The target was a DUF982 domain-containing protein from the Rhizobium/Agrobacterium group.

Target sequence: MESGTNGSNFNLIGWRSSNVTSSIKRVFRPLRFDREGNGCIFIGSVEDAIEFVADSWPVRAGEAYENALQACIDGINDRISPNAVRQILYSSATAAGLHVSE

Starting nanobody, numbered sequentially along the chain: QVQLQESGGGLVQTGGSLRLSCKASGRTFGLDFMAWSRQAPGKQREFVASIVTAIGTTYYSGSVKGRFTVSRDNAKETVYLQMNDLKPEDSAVYYCAAFNILGLVYGDEDDIYWGRGTQVTVSS

A model of the two together, with the target as the first chain:
């Protein structure tokens, strides 16, 4: 039953749901991203992953970017698990040349 | 800074077809989604269909799934809505919208750009 994108909680932009995003995050075991000279940051939720992809991804084009973007979309719509988002983010970030570790 | 231009609306018989277009211009970088919504008189605006612009993945409301198809033309920065098997209940003003992925986290207002709409009228 594929009703997630057509659910009763759709707003005018397609999948913004008032019952989910701002207070309870879709958590997963954090990934660590190392920054040259700036220590590290940890990404431990689908919501944090979305912000990271939007703000910190090195090139907003190509297969690595597209895979990360699709995983974020699928995760926030509950079509894949937070752990699945984590795994795809890890592999996509590695392919994009980011310094990521588990 | 983004301008959206819908076209293709009109009058059509029940069972007929129409194709709507939405052309985006201006500062379109970072807009991850383009979507169609509609509003009938006396009703709230409702989601119809959307497409992830970089990837081509599509999403549909249940009321249109199987009858409507959203697609894109990257070279023209244009998104289309092919509407088949139209019903009187599909009569509405159809709006194009565009927004970025941060909109999935932070609410529904700040980065949504709307077109002015195009009227679709389906006669019995």
């Amino acid at each position: 039953m594929e009703s997630g994108t057509n659910g009763s909680n759709f707003n005018l932009i397609g999948w913004r749901s008032s019952n989910v995003t701002s207070s309870i995050k879709r958590v997963f075991r954090p990934l660590r991203f190392d920054r040259e000279g700036n220590g590290c940051i940890f990404i431990g939720s689908v919501e944090d992953a979305i912000e990271f992809v939007a703000d910190s991804w090195p090139v907003r084009a190509g297969e690595a970017y597209e895979n990360a973007l699709q995983a974020c979309i699928d995760g926030i719509n509950d079509r894949i698990s937070p752990n699945a988002v984590r795994q795809i983010l890890y592999s996509s970030a590695t392919a994009a040349g980011l310094h990521v570790s588990e | 800074q983004v301008q959206l231009q819908e076209s293709g609306g009109g009058l059509v018989q029940t069972g007929g077809s129409l194709r709507l277009s939405c052309k985006a211009s201006g500062r379109t970088f970072g807009l991850d989604f383009m979507a169609w919504s509609r509003q009938a008189p006396g009703k709230q605006r409702e989601f119809v269909a959307s497409i992830v612009t970089a990837i081509g993945t599509t999403y549909y409301s249940g009321s249109v799934k199987g009858r409507f198809t959203v697609s894109r033309d990257n070279a023209k920065e244009t998104v289309y809505l092919q509407m088949n098997d139209l019903k009187p209940e599909d009569s509405a003003v159809y709006y194009c919208a565009a927004f970025n992925i941060l909109g999935l986290v932070y609410g529904d207002e700040d980065d949504i750009y709307w077109g002015r709409g195009t009227q679709v009228t389906v006669s019995s």

All structures and binding effects described here were computed, and none was measured.

The first design carried T57M/Y106E. In the starting nanobody, T57 in CDR2 hydrogen-bonded to target Q70, while Y106 in CDR3 lay against target E51 and hydrogen-bonded to it. Predicted affinity fell, and the starting sequence remained the current lead. The mutant could not be placed reliably on the target. Methionine lacks threonine's hydroxyl and glutamate could repel E51, but neither mutation could be blamed individually.

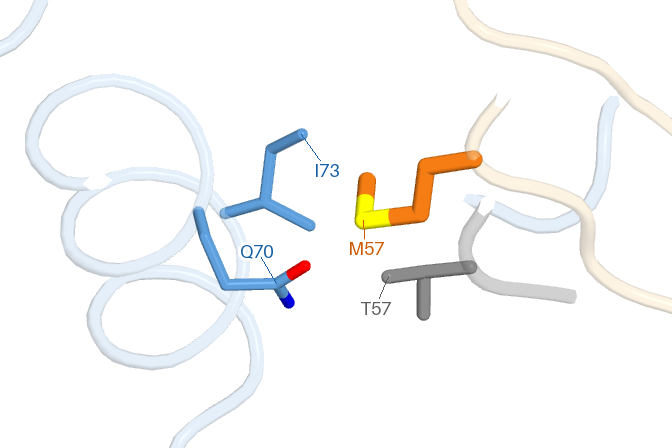
T57M near target Q70 and I73, with the old side chain in gray, the new one in orange and target residues in blue. Only one of the repeated predictions is pictured each time, with dashes for its possible hydrogen bonds; the text follows the consensus of the predictions, so the two can differ.

I112F changed a CDR3 residue that had no consistent contact with the target. Predicted affinity stayed about level, and the mutation was not kept. The phenylalanine only grazed target I13, while the binder shifted and its L104 met target I73. A larger hydrophobic side chain probably offers little when so little of it reaches the target.

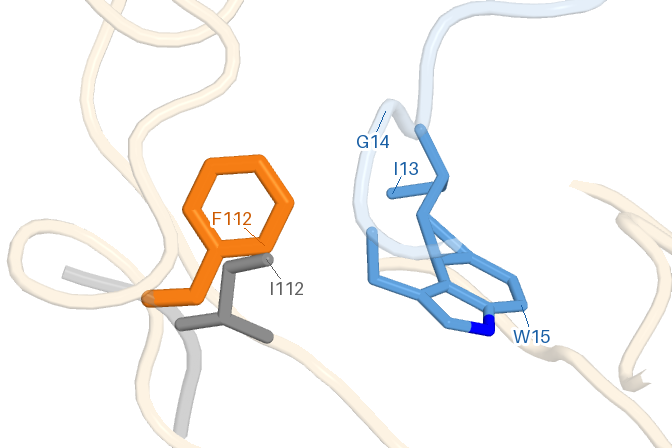
I112F beside target I13, G14 and W15.

Next came D32H/G103L. D32 in CDR1 formed a salt bridge with target R60 and a hydrogen bond with target Y65, and G103 in CDR3 made a backbone hydrogen bond to target R16. Predicted affinity rose sharply, making this design the current lead. In a shifted pose, H32 rested against target L69 and L103 against target F10. Binder I101 moved from target L69 to I73, and binder F47 left target F10. New nonpolar packing may have outweighed the lost polar bonds, which often contribute little when exposed to water, although the share of each mutation was unknown.

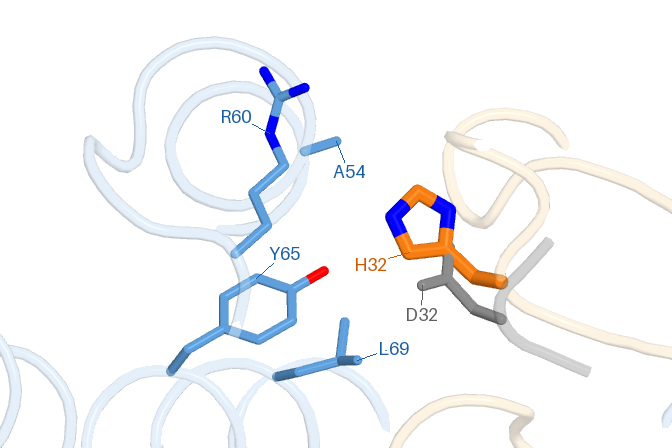
D32H with target A54, R60, Y65 and L69.

T57I replaced the threonine that both touched and hydrogen-bonded to target Q70. It was disfavored by the calculation. Isoleucine still touched Q70 but could not form the hydrogen bond. Binder Y59 also lost its bond to Q70 and binder I55 left target L69, while binder F29 gained contact with target R60. Depriving the glutamine of polar partners was a plausible cost.

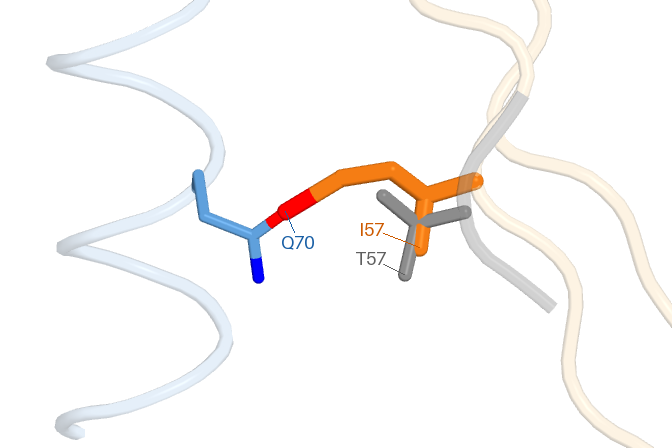
T57I next to target Q70.

F29S/G30S/L103I changed two CDR1 residues with no persistent target contact, along with the leucine lying on target F10. The combination was computed to be favorable and became the current lead. Neither serine engaged the target, whereas I103 reached both F10 and I13; binder Y59 lost its hydrogen bond to target Q70. Isoleucine may have fitted this hydrophobic patch more closely, but the serines could also have helped by altering their loop.

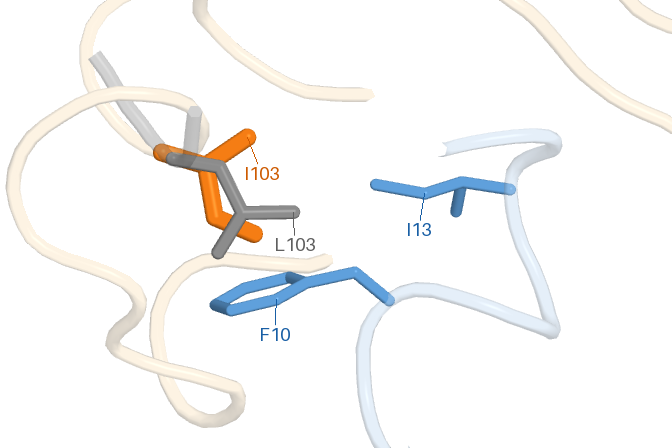
L103I with target F10 and I13.

In CDR3, E109P replaced a glutamate that leaned on target N9. Predicted affinity was essentially unchanged, so the current lead stood. Proline made no lasting target contact, and binder H32 picked up target A54. The contact with N9 was probably worth little, or was offset by the new one.

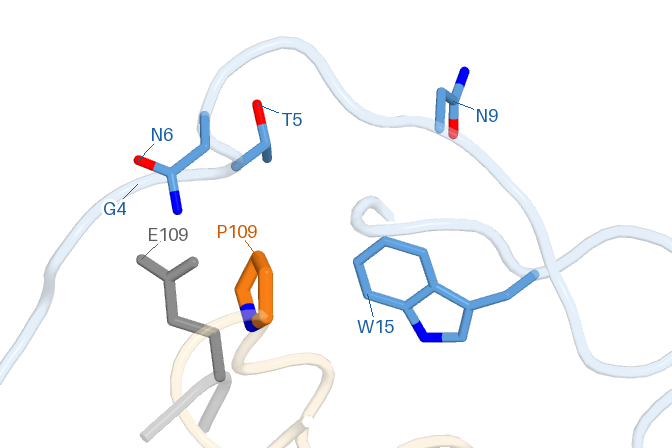
E109P with target G4, T5, N6, N9 and W15.

L102M/Y106K altered two CDR3 residues that shared target E51: L102 touched it along with I50 and A54, and Y106 lay against it with a hydrogen bond. Predicted affinity was lower than for the current lead. M102 kept I50 and E51 but lost A54, and K106 merely brushed target V20 instead of pairing with E51. Either loss could have mattered. Placing a positive charge near an acidic residue does not guarantee a salt bridge.

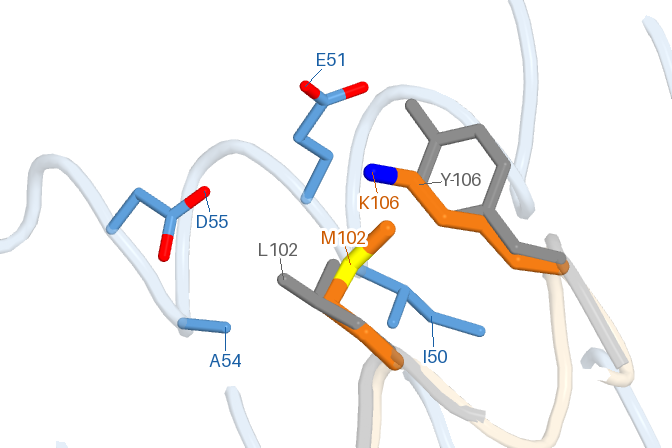
L102M/Y106K with target I50, E51, A54 and D55.

Y106R on its own exchanged the same tyrosine, the partner of target E51, for arginine. The calculation showed no clear preference, and tyrosine was retained. Arginine formed salt bridges with target E51 and D55. In addition, binder F33 and F99 met target W15, and binder Y59 regained its bond to target Q70. The cost of stripping water from charged groups and ordering a long side chain may have cancelled these apparent gains.

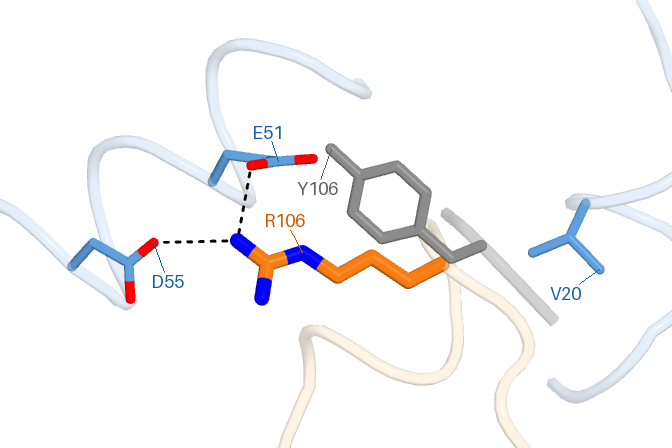
Y106R with target V20, E51 and D55.

I101W enlarged a CDR3 residue that sat against target I50 and I73. Predicted affinity fell steeply. Tryptophan touched I50 and A54 but not I73, and the binder was displaced: its H32 and I55 both lost target L69, and its L102 lost target A54. The indole was probably too bulky for this site, so that making room for it disturbed neighboring contacts.

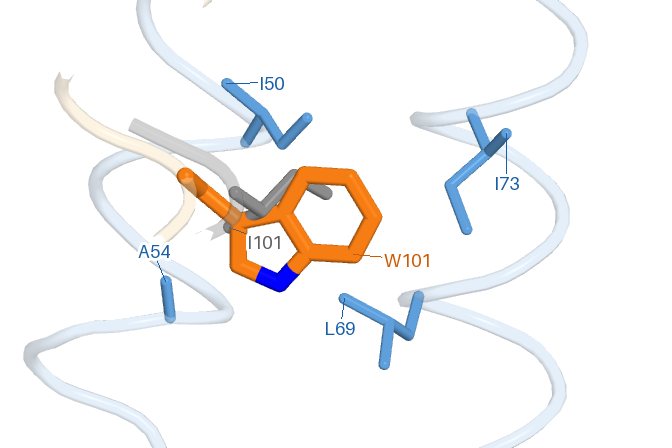
I101W among target I50, A54, L69 and I73.

I55L swapped one isomer for another in CDR2, where isoleucine lay across target E66, L69 and Q70. The swap was computed to be unfavorable. Leucine reached the same residues, but binder T57 no longer packed against Q70, and binder S37 lost a hydrogen bond to the backbone of target L12. The local contacts did not explain the result, though moving the side chain's branch point may have changed how the binder was seated.

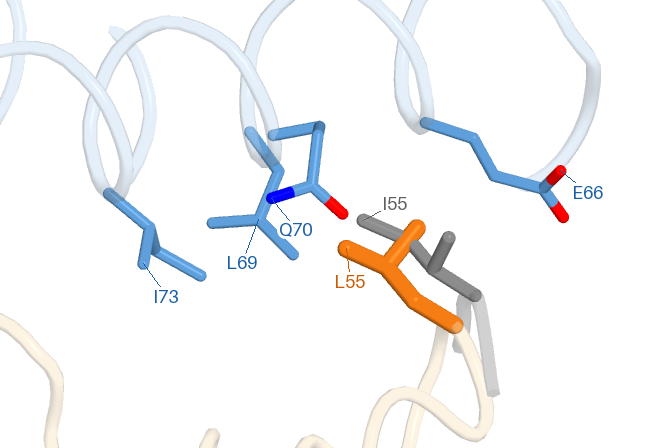
I55L with target E66, L69, Q70 and I73.

V52G removed the CDR2 side chain that rested on target I73. This design was strongly disfavored by the calculation, and no dependable model of the complex emerged. Glycine would be expected to leave a gap over I73 and make the loop more flexible, and either effect could have contributed.

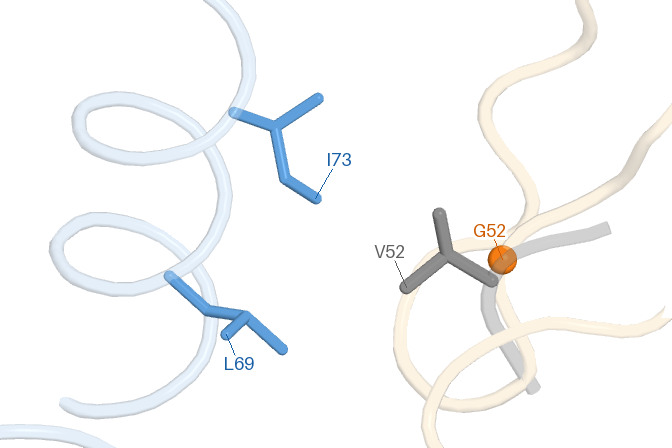
V52G near target L69 and I73.

I103A/Y106R shortened the isoleucine covering target F10 and I13 and again replaced the tyrosine bonded to target E51. Predicted affinity fell. The pose moved, leaving A103 in only marginal contact with F10 and R106 scarcely reaching E51, while binder L104 took up contacts with F10 and I13. Because Y106R alone had been neutral in the same lead, the loss of hydrophobic bulk at 103 was the likelier cause, at least in this pairing.

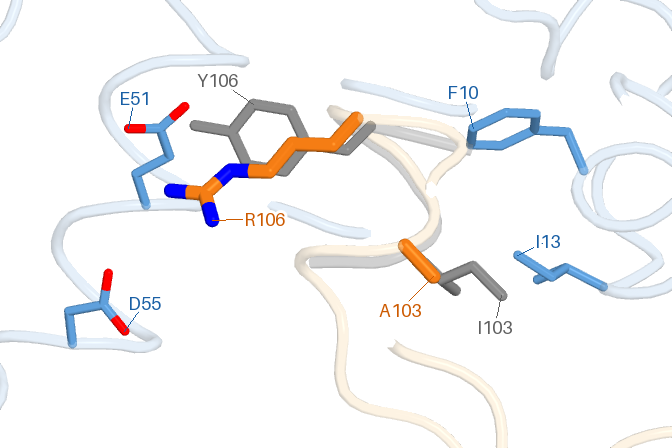
I103A/Y106R with target F10, I13, E51 and D55.

Another design combined I55K/F99M/E109N. In the current lead, I55 touched target E66, L69 and Q70, F99 touched target I13, and E109 touched target N9. Predicted affinity was much lower. K55 gave up L69 and hydrogen-bonded to target N67, M99 stayed on I13, and N109 had no regular partner. Binder Y106 also lost its packing against target E51. Poorer hydrophobic fit at 55 or 99 was plausible, but the design could not separate the three effects.

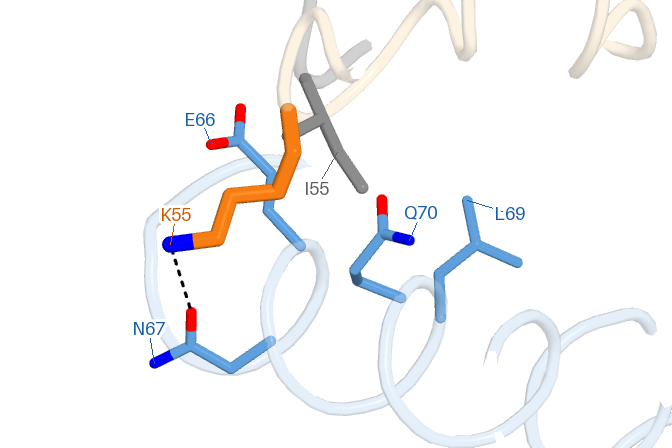
I55K, from the triple mutant, with target E66, N67, L69 and Q70.

I55K was then tested alone, replacing the isoleucine on target E66, L69 and Q70. The calculation disfavored it, though less severely than the triple mutant. Lysine again bonded to target N67 and touched Q70, but no longer packed on E66 or L69. The new hydrogen bond apparently did not repay the loss of a compact side chain's fit. The milder decline suggested that F99M, E109N or both had added to the earlier penalty.

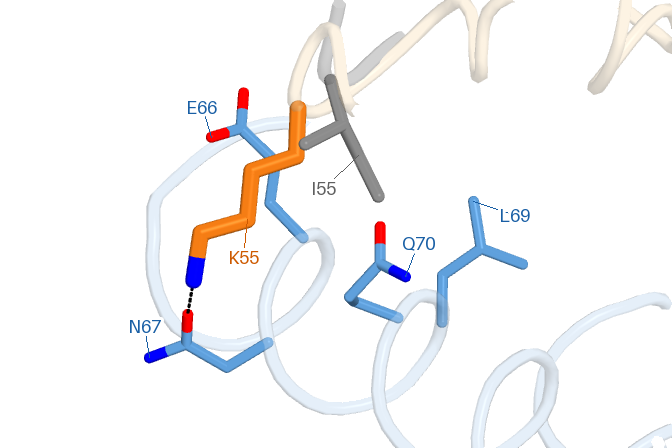
I55K alone, with target E66, N67, L69 and Q70.

N100S trimmed a CDR3 asparagine that only skimmed target A54. Predicted affinity rose, and the mutation was carried forward into the current lead. Serine itself had no stable target contact, but binder F33 and Y59 both gained packing against target W15, and Y59 recovered its hydrogen bond to target Q70. The benefit therefore seemed indirect, perhaps because a smaller residue let CDR3 and its neighbors settle more closely on the target.

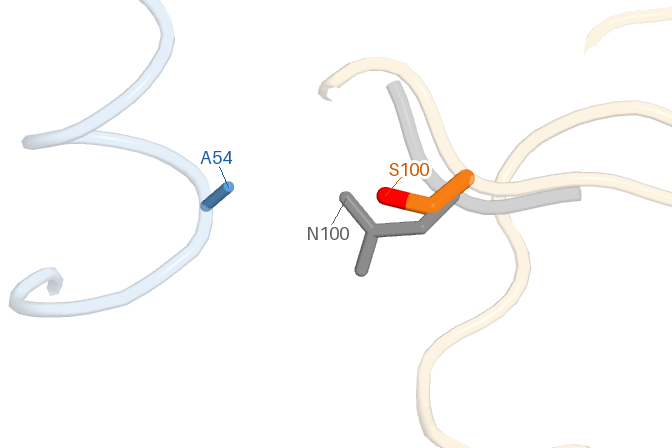
N100S near target A54.

I55T put a small polar residue in place of the isoleucine spanning target E66, L69 and Q70. Predicted affinity held about steady, and isoleucine stayed. Threonine lost L69 but kept E66 and hydrogen-bonded to Q70, with contacts both gained and lost elsewhere. Like isoleucine, and unlike leucine or lysine, threonine branches at its beta carbon, so shape may have mattered more here than hydrophobicity alone.

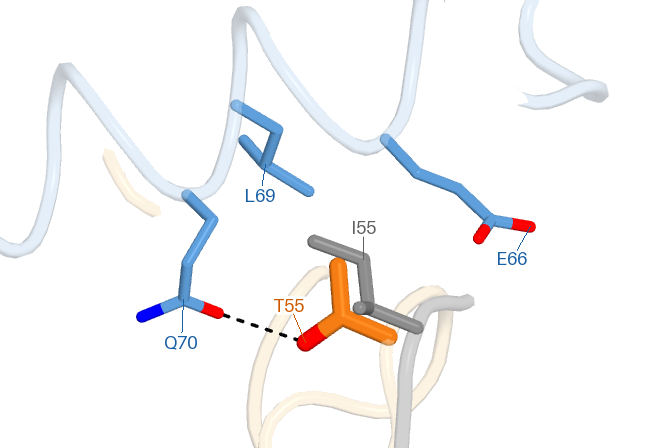
I55T with target E66, L69 and Q70.

Y106E, now as a single mutation, replaced the tyrosine that lay on target E51 and hydrogen-bonded to it. The change was computed to be roughly neutral and was not adopted. Glutamate sat close to the like charge of E51, and the pose shifted. Binder F33 and L104 gained target I13 and binder F99 gained target L12, while other contacts with L12 and W15 were lost. Rearrangement or exposure to water may have softened the repulsion. The result cast suspicion on T57M in the first design, although the surrounding sequence had since changed.

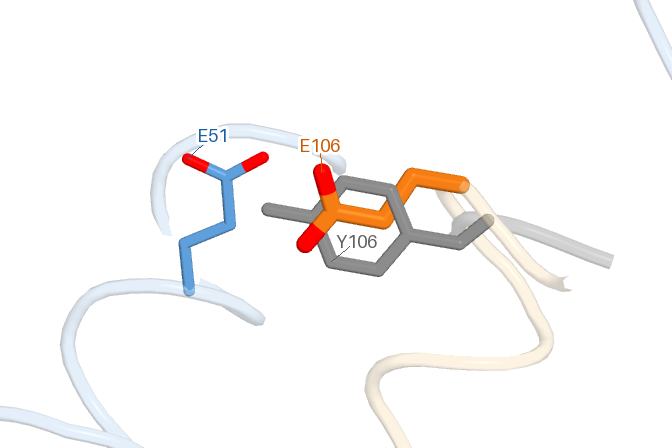
Y106E next to target E51.

The best design overall was the lead established by N100S. It carried F29S/G30S/D32H/N100S/G103I relative to the starting nanobody, its predicted affinity was much higher, and its interface was modelled with confidence.

Final sequence: QVQLQESGGGLVQTGGSLRLSCKASGRTSSLHFMAWSRQAPGKQREFVASIVTAIGTTYYSGSVKGRFTVSRDNAKETVYLQMNDLKPEDSAVYYCAAFSILILVYGDEDDIYWGRGTQVTVSS

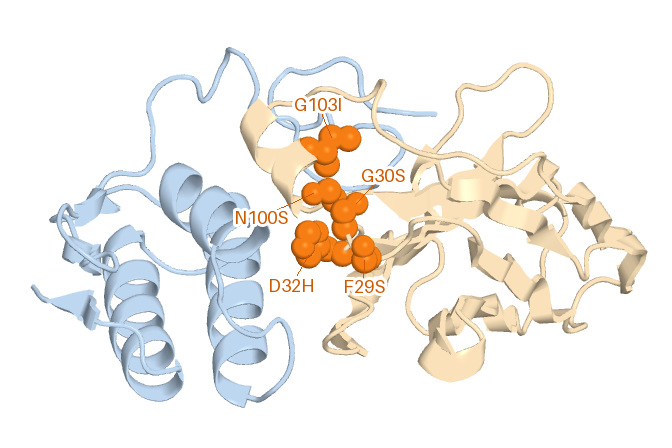
The whole final complex, with the target in pale blue, the binder in pale orange and side chains that differ from the start as orange spheres.

Taken together, the predictions favored a binder that covered two largely hydrophobic parts of the target with closely fitting side chains. On the target's helices, binder V52 met I73, binder I101 spanned I50, L69 and I73, and binder L102 and V105 lay along the stretch from E47 to A54. Medium-sized aliphatic residues suited this surface. On the target's loop from L12 to W15, binder F33, F47, Y59, F99, L104 and W114 supplied mostly aromatic packing. Histidine at binder position 32 and isoleucine at 103 were favored only as parts of combinations, as were the serines at 29 and 30, and the contacts of I103 did not persist in the final model. Serine at 100 was favored on its own, apparently through its neighbors.

Around target Q70, the calculation preferred a beta-branched residue at binder position 55 and a hydrogen-bonding threonine at 57. Position 106 was permissive, with neither arginine nor glutamate improving on tyrosine. The predictions argued against removing the side chain at 52, putting tryptophan at 101, using leucine or lysine at 55 and losing the hydroxyl at 57, and probably against shrinking 103. For this target, well-fitted packing appeared to do more for predicted affinity than added salt bridges.